Our target was a bacterial transferase family protein, with this sequence: MSNRLVNARGMSPVIGEKVFVADNARIISNVEIGDGSSIWYNVVIRGDVMPIRIGKEVNVQDGSVIHGTYEKWGTTLHDRVTIGHLVMLHGCEIGRGTLVGMGSIIMDGCKVGEHCLIGAGTLITEGTEIPPRSLVVGRPGKVKRALTDEEVALLEKSADNYLLYKTWY

We began from this 79-residue minibinder: QSFLDTIKDPADRLMYQDFLDARKMFFSQSAEIEEEFMRKLEEAEGGGELTEEEVLEEYEEDLEDLMIVFQTILMHIFN

Backbone model:
């Protein structure tokens, strides 16, 4: 655990109960991670310039990077968010239960509502606000339609699955 | 007995059940998309708001969006 949690600028991460942190992940400075969350391999979460706040039962998958903008934007992931592989989150807020598809980039000032599906490889440009229950795809990302109840239920399964997967390690 | 009942590992059962749920969602929604396409195509023939070409474009976009949802969910179920 000690080399995964990095003190910087006089601050160290605060990690909740039953959180999995992969042995080569780096969580740096002003970061808080809520109970039951999982931080996977080669993830970098760097709260040295602005706070990073991660809720309960969030999964941040392999190779993803989370940062913010000095004196302007921190990053917040609300409860039960799924961050797919190789996602870049910089200075944004992601609402409860949203799934951010692998390879996506979400830039400063973005606010993504609850229970959205961000399709793989989507670029959400600076300052964009996405309503709850949206399907968003493309470069630049566009809201294509609302998600159905069935689709939202499938997003919740992703968060549930990672509660199981983290117990393998 | 179903194939699900033959899977003894709880994690494997959960992943298979999630796949079945995702597949059911995909088939259900693709059927709805086809149904709406047929209805809107009839409306276009009767001088409705959309042309037949516009109705086809909408149908293709709806299917593509559904495929993206399905593929994204499957990748997260099995990865």
């Amino acid at each position: 655990m000690s080399n995964r949690l990095v003190n910087a600028r006089g601050m160290s991460p605060v990690i909740g109960e039953k959180v999995f942190v992969a042995d080569n992940a780096r969580i740096i400075s002003n970061v808080e991670i809520g109970d039951g969350s999982s931080i996977w391999y080669n993830v970098v979460i760097r709260g040295d310039v602005m706070p990073i706040r991660i809720g309960k039962e969030v999964n941040v998958q392999d190779g993803s990077v989370i940062h913010g903008t000095y004196e302007k934007w921190g990053t917040t992931l609300h409860d039960r968010v799924t961050i797919g592989h190789l996602v870049m989150l910089h200075g944004c807020e992601i609402g409860r239960g949203t799934l951010v598809g692998m390879g996506s980039i979400i830039m400063d000032g973005c606010k993504v509502g609850e229970h959205c599906l961000i399709g793989a490889g989507t670029l959400i440009t600076e300052g964009t606000e996405i309503p709850p229950r949206s399907l968003v795809v493309g470069r630049p990302g566009k809201v294509k339609r609302a998600l159905t109840d069935e689709e939202v239920a499938l997003l919740e399964k992703s968060a549930d699955n990672y509660l199981l997967y983290k117990t393998w390690y | 007995q179903s194939f699900l009942d033959t899977i003894k590992d709880p994690a494997d059962r959960l992943m298979y059940q999630d796949f079945l749920d995702a597949r059911k969602m995909f088939f259900s929604q693709s059927a709805e998309i086809e149904e709406e396409f047929m209805r809107k195509l009839e409306e276009a023939e009767g001088g409705g708001e959309l042309t037949e070409e516009e109705v086809l474009e909408e149908y293709e976009e709806d299917l593509e969006d559904l495929m993206i949802v399905f593929q994204t969910i499957l990748m997260h179920i099995f990865n």

Every structure and binding effect that follows was predicted by computation, and none was measured.

The first candidate carried A22G, Q29L and D65E. In the starting binder, A22 rested on the target's L154, Q29 hydrogen-bonded to its T148 and E150, and D65 lay against its L135 and K144. With these replacements, predicted binding was greatly diminished. The complex could not be modelled reliably, though lost hydrogen bonds and a helix loosened by glycine were plausible causes. The starting sequence remained our working design.

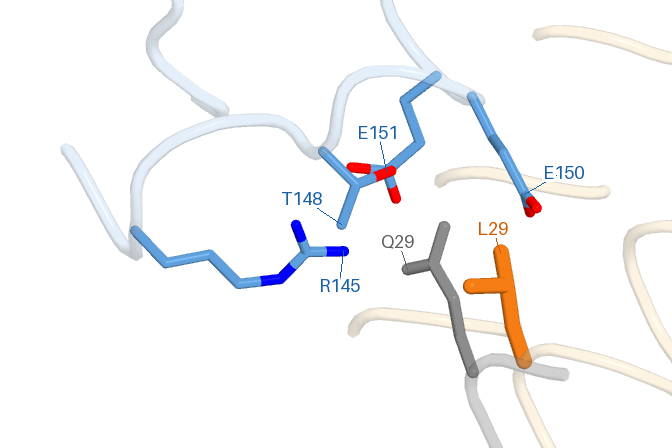
Here is Q29L, with the old side chain in gray, the new in orange, and target residues R145, T148, E150 and E151 in blue. In every panel, a dashed line is a polar contact in that particular model; a bond that most other predictions lack is treated as absent in the text.

Next came M15Q, L66R and I77V. Binder residues M15 and I77 had only grazed the target's Y165, and L66 its R145 and E151. Compared with the working design, this candidate showed a loss of predicted affinity, and it was dropped. No dependable structure emerged, and such faint contacts did not explain the loss.

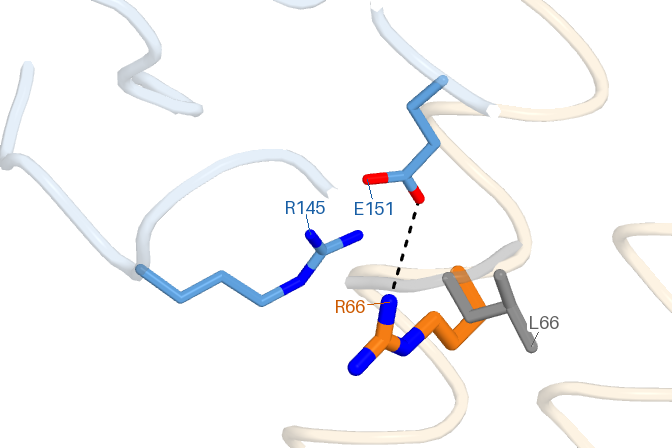
L66R is shown beside the target's R145 and E151.

Then we had Q29N and N79T. The first shortened the amide that bonded to target T148 and E150; the second changed the binder's last residue, whose backbone bonded to target Y162. The pair appeared inconsequential for predicted binding and was not kept. N29 now bonded to target T148 and E151, and the T79 backbone to target H85, so comparable hydrogen bonds may simply have been traded.

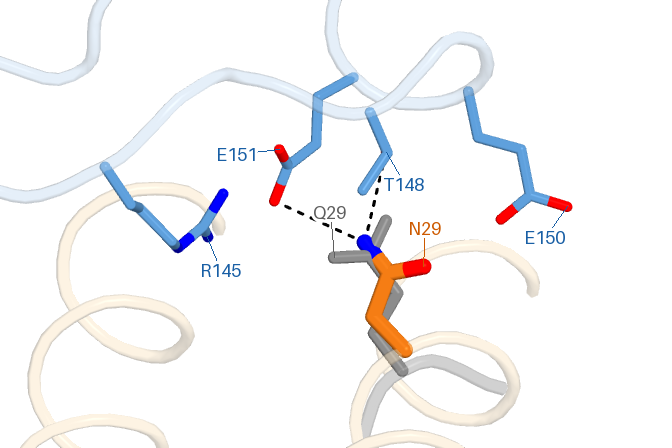
Q29N appears with target residues R145, T148, E150 and E151.

Another candidate combined M15V, where methionine had brushed target Y165, with D65W, where aspartate had met target L135 and K144. For binding, the combination was predicted to be detrimental, and it was set aside. Its placement was uncertain, so we could only suspect tryptophan's bulk or valine's poor fit to a helix.

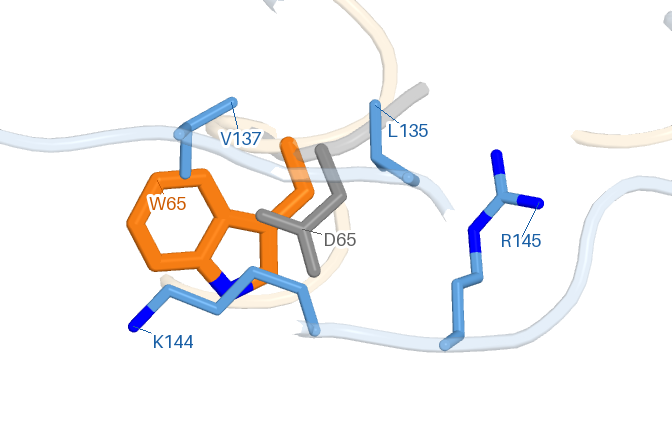
Here we see D65W near the target's L135, V137, K144 and R145.

L66M and N79F revisited the leucine at the fringe of target R145 and E151 and the terminal residue bonded to target Y162. In the modelled complex, this variant bound about as favorably as the working design, which stayed in place. M66 made no lasting contact, and F79 just skimmed target H85. Elsewhere, binder H76 gained contact with target G84 and G101 while binder D21 eased off target K157, so small gains and losses perhaps cancelled.

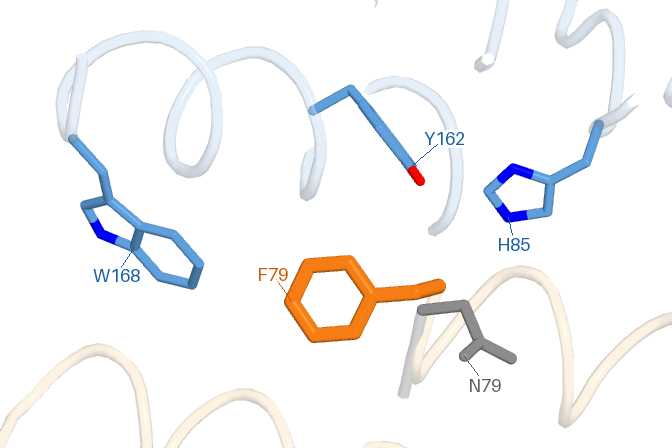
N79F is drawn with target H85, Y162 and W168.

We then came to L66I, at that same fringe, and I73F, where isoleucine had leaned on target L154. This binder was a comparable predicted hit to the working design and was not adopted. I66 hardly reached target R145, while F73 spread across target L117, L154 and L155. That hydrophobic patch apparently had room for a ring, but the wider contact brought no evident benefit.

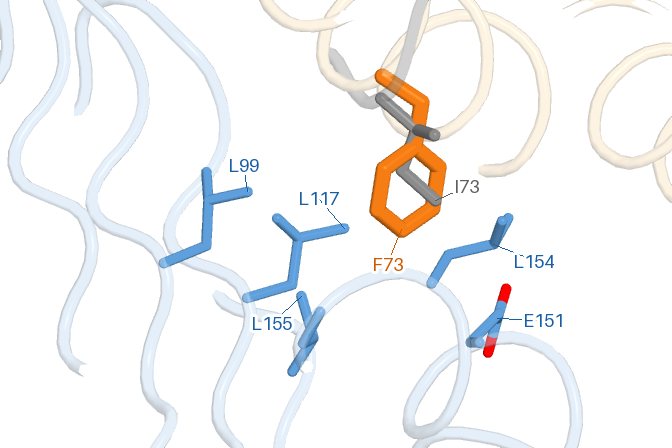
I73F is shown among target L99, L117, E151, L154 and L155.

The next replacements were L14M, M15R and D65L. L14 had been in glancing contact with target N161 and L164, and M15 with target Y165, while D65 sat against target L135 and K144. In their presence, predicted binding was enhanced, and this became the working design. M14 now nestled against the target's N161, L164 and Y165, R15 lay along its Y165, and L65 kept the aspartate's partners. Flexible methionine probably reached the target helix more easily, and leucine likely suited the nonpolar surface of target L135 and the stem of K144. Because the three arrived together, we could not divide the credit.

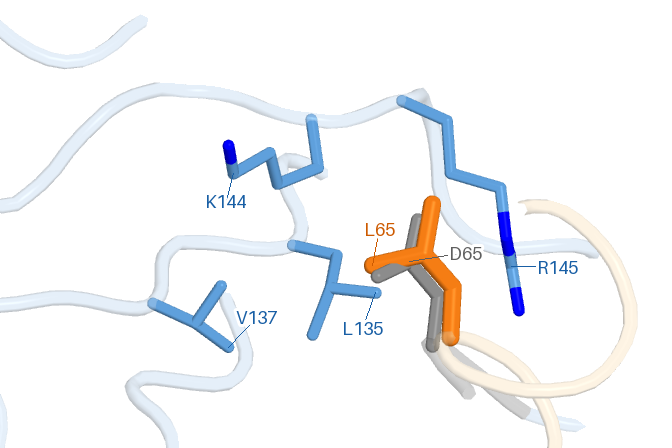
This view shows D65L with target L135, V137, K144 and R145.

On that background came M14Q, D18Q and T72D. Besides the methionine we just met, these changed D18, which formed a salt bridge with target K157 and a hydrogen bond with target N161, and T72, which rested on target L117. Relative to the working design, the candidate showed a large loss of predicted affinity and was discarded. There was no trustworthy structure to inspect, but giving up methionine's packing or pressing a short, charged side chain against a leucine could have been costly.

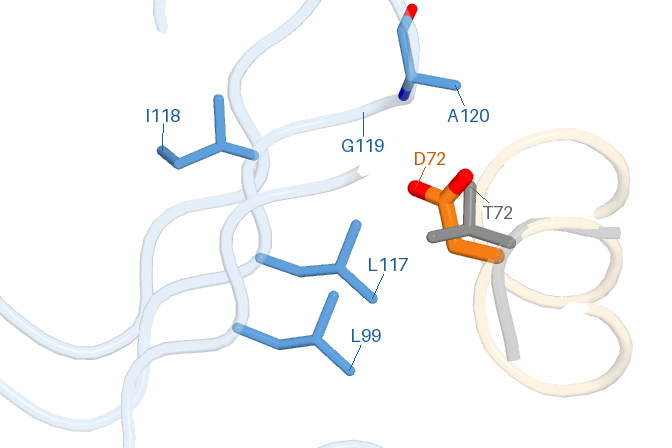
T72D, with the variant laid onto the earlier design's pose, is shown near target L99, L117, I118, G119 and A120.

D21N, M25F and L65R followed. D21 had been salt-bridged to target K157, M25 had fitted against target E150, E151 and L154, and L65 had covered target L135 and K144. The set appeared strongly detrimental to computed binding, so nothing was carried forward. No clear binding arrangement was found. Arginine may have been repelled by target K144, or the rigid ring may have fitted poorly where methionine could bend.

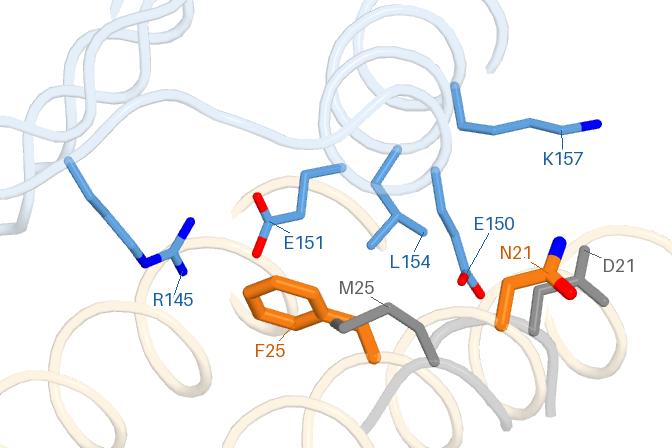
M25F and D21N appear beside target R145, E150, E151, L154 and K157.

D18E and D21N then altered both binder aspartates that paired with target K157. For binding, this was predicted to be unfavorable, and the working design stood. E18 kept a salt bridge but lacked the hydrogen bond to target N161, N21 scarcely reached K157, and binder M14 also lost contact with N161. A looser hold on either target residue could have accounted for the result.

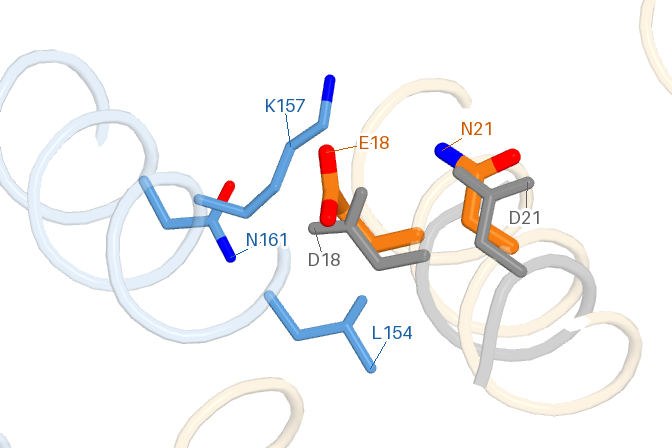
Here are D18E and D21N with the target's L154, K157 and N161.

Next were R15V, L65F and T72V. The arginine had lain on target Y165, the leucine on target L135 and K144, and the threonine on target L117. In the computed complex, this variant bound less favorably than the working design and was passed over. F65 and V72 kept the same partners, but V15 made only slight contact with Y165. Valine may have been too short there, though the other replacements could also have contributed.

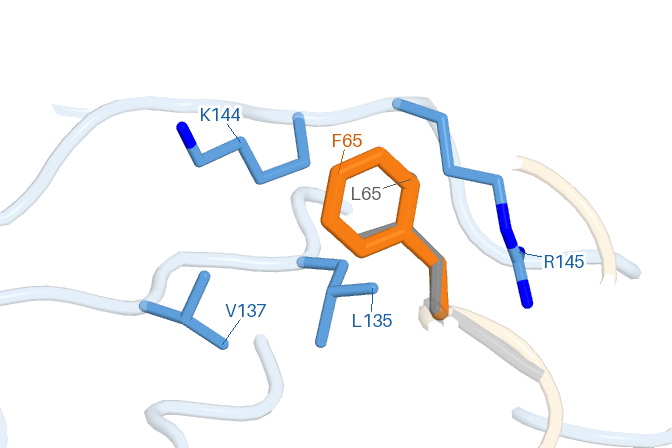
L65F is drawn with target L135, V137, K144 and R145.

T72E and M75R put charges where threonine had touched target L117 and methionine had touched target M102. This binder was a stronger predicted hit than the working design and took its place. E72 stretched along the target's L117, G119 and A120 and hydrogen-bonded to the A120 backbone, while R75 stayed on M102. Binder V69 also gained target L117, although I68 left target V137 and H76 lost its bond to target Q61. Glutamate's length probably let its carbons cover the leucine while its carboxylate reached the backbone, something the shorter aspartate tried earlier might not have managed. Still, no candidate separated it from M75R.

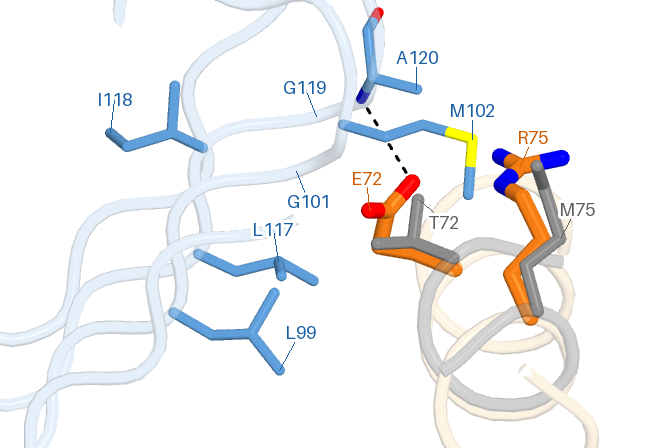
T72E and M75R are shown with target residues including M102, L117, G119 and A120.

From there we turned to L65P and I77A. By now L65 contacted target L135, K144 and R145, whereas I77 only brushed target Y165. With these two present, predicted binding was sharply diminished, and neither was retained. The binder could not be placed with confidence. Proline was the natural suspect, since it lacks the backbone hydrogen that a helix needs and position 65 lay within the binder's third helix.

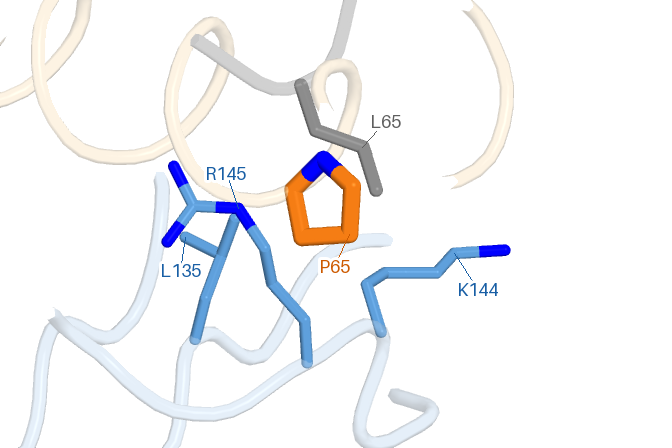
L65P, with the variant laid onto the earlier design's pose, appears beside target L135, K144 and R145.

M14L and E72N changed the methionine lying on target N161 and L164 and the glutamate reaching target A120. Against the working design, this candidate showed a loss of computed affinity and was left behind. L14 held N161 but not L164, and N72 kept the backbone hydrogen bond without nestling against A120. Binder H76 gained a bond to target S158, while N79 lost its bond to target Y162. Shorter reach at both replaced positions was a likely explanation.

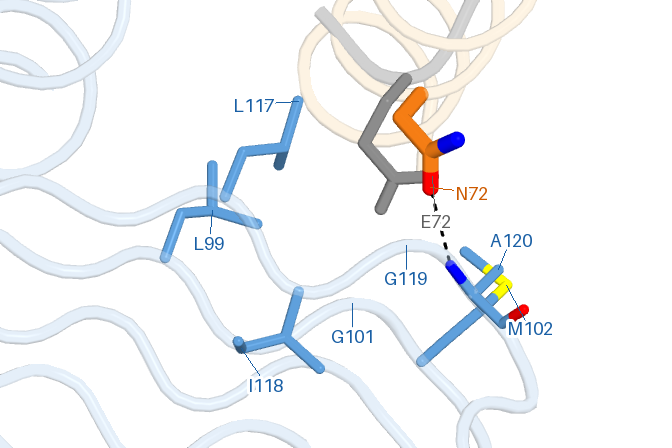
Here is E72N with target residues including L117, I118, G119 and A120.

Then came D18Q and I73L. The aspartate had engaged target K157 and N161, and the isoleucine had sat on target L154. The pair appeared beneficial to predicted binding and entered the working design. Q18 kept the hydrogen bond to N161 without the salt bridge, and L73 stayed on L154. Binder A22 lost contact with L154, and N79 its bond to target Y162, so the contacts did not explain the gain; perhaps both new residues were simply more comfortable in a helix. D18Q had also been in a candidate that fared very poorly, which pointed to M14Q or T72D as the trouble there.

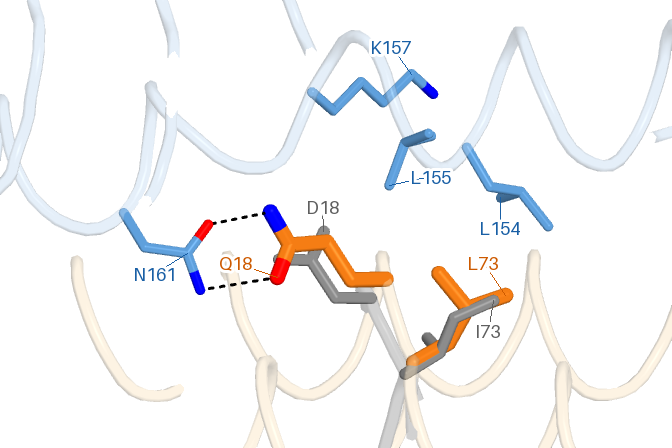
D18Q and I73L are drawn with target L154, L155, K157 and N161.

A11L, Q18M and M25Q all fell along the binder's second helix. A11 had touched target W168, Q18 had bonded to target N161, and M25 had lain across target E150, E151 and L154. For binding, the set was predicted to be highly detrimental, and it was rejected. L11 added target L164, but M18 met target K157 and N161 without a hydrogen bond, Q25 missed E151, and binder Q29 gave up target T148 for a bond to E151. Losing those anchors and setting a polar amide against L154 may have outweighed the added packing.

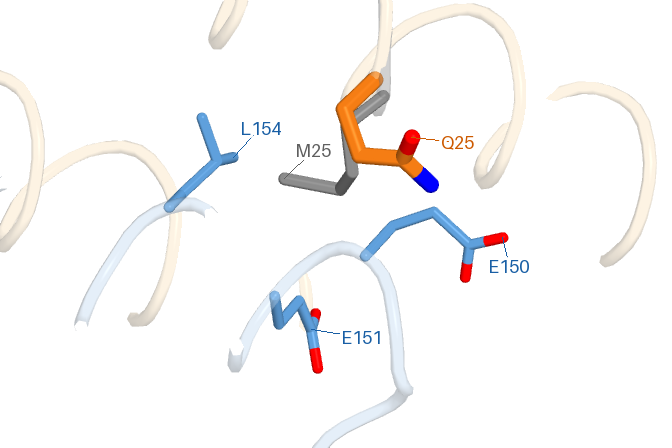
M25Q is shown with the target's E150, E151 and L154.

The best design overall therefore carried L14M, M15R, D18Q, D65L, T72E, I73L and M75R. It was predicted to bind far better than the start, with a confidently modelled interface.

Its sequence was: QSFLDTIKDPADRMRYQQFLDARKMFFSQSAEIEEEFMRKLEEAEGGGELTEEEVLEEYEEDLELLMIVFQELLRHIFN

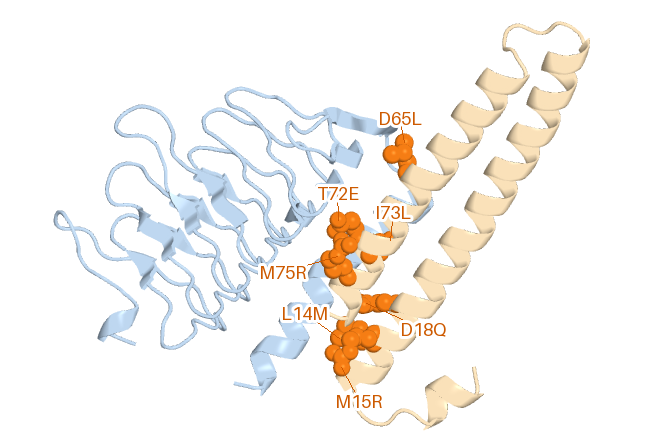
This is the whole final complex, with the target in pale blue, the binder in pale orange, and side chains that differ from the start as orange spheres.

So what did this target want? Along the binder's second helix, the predictions favored methionine at 14 against target N161 and L164, a long arginine at 15 reaching target Y165, and a hydrogen-bonding partner for N161 at 18, where a charge was dispensable. They also favored keeping A11 on target W168, flexible M25 over target L154, and an amide at 29 bonded to target T148.

Along the third helix, they favored leucine at 65 on target L135 and K144, glutamate at 72 reaching the backbone of target A120, a hydrophobic residue at 73 on target L154, and arginine at 75 on target M102. Binder V69 and H76 also carried contacts but were never varied, while 66 and 79 tolerated some change.

The predictions disfavored candidates with proline, aromatic or charged residues at 65, shorter side chains at 15 or 72, or a replacement for methionine at 14 or 25. Since the replacements always came in groups, each of these preferences remained an inference.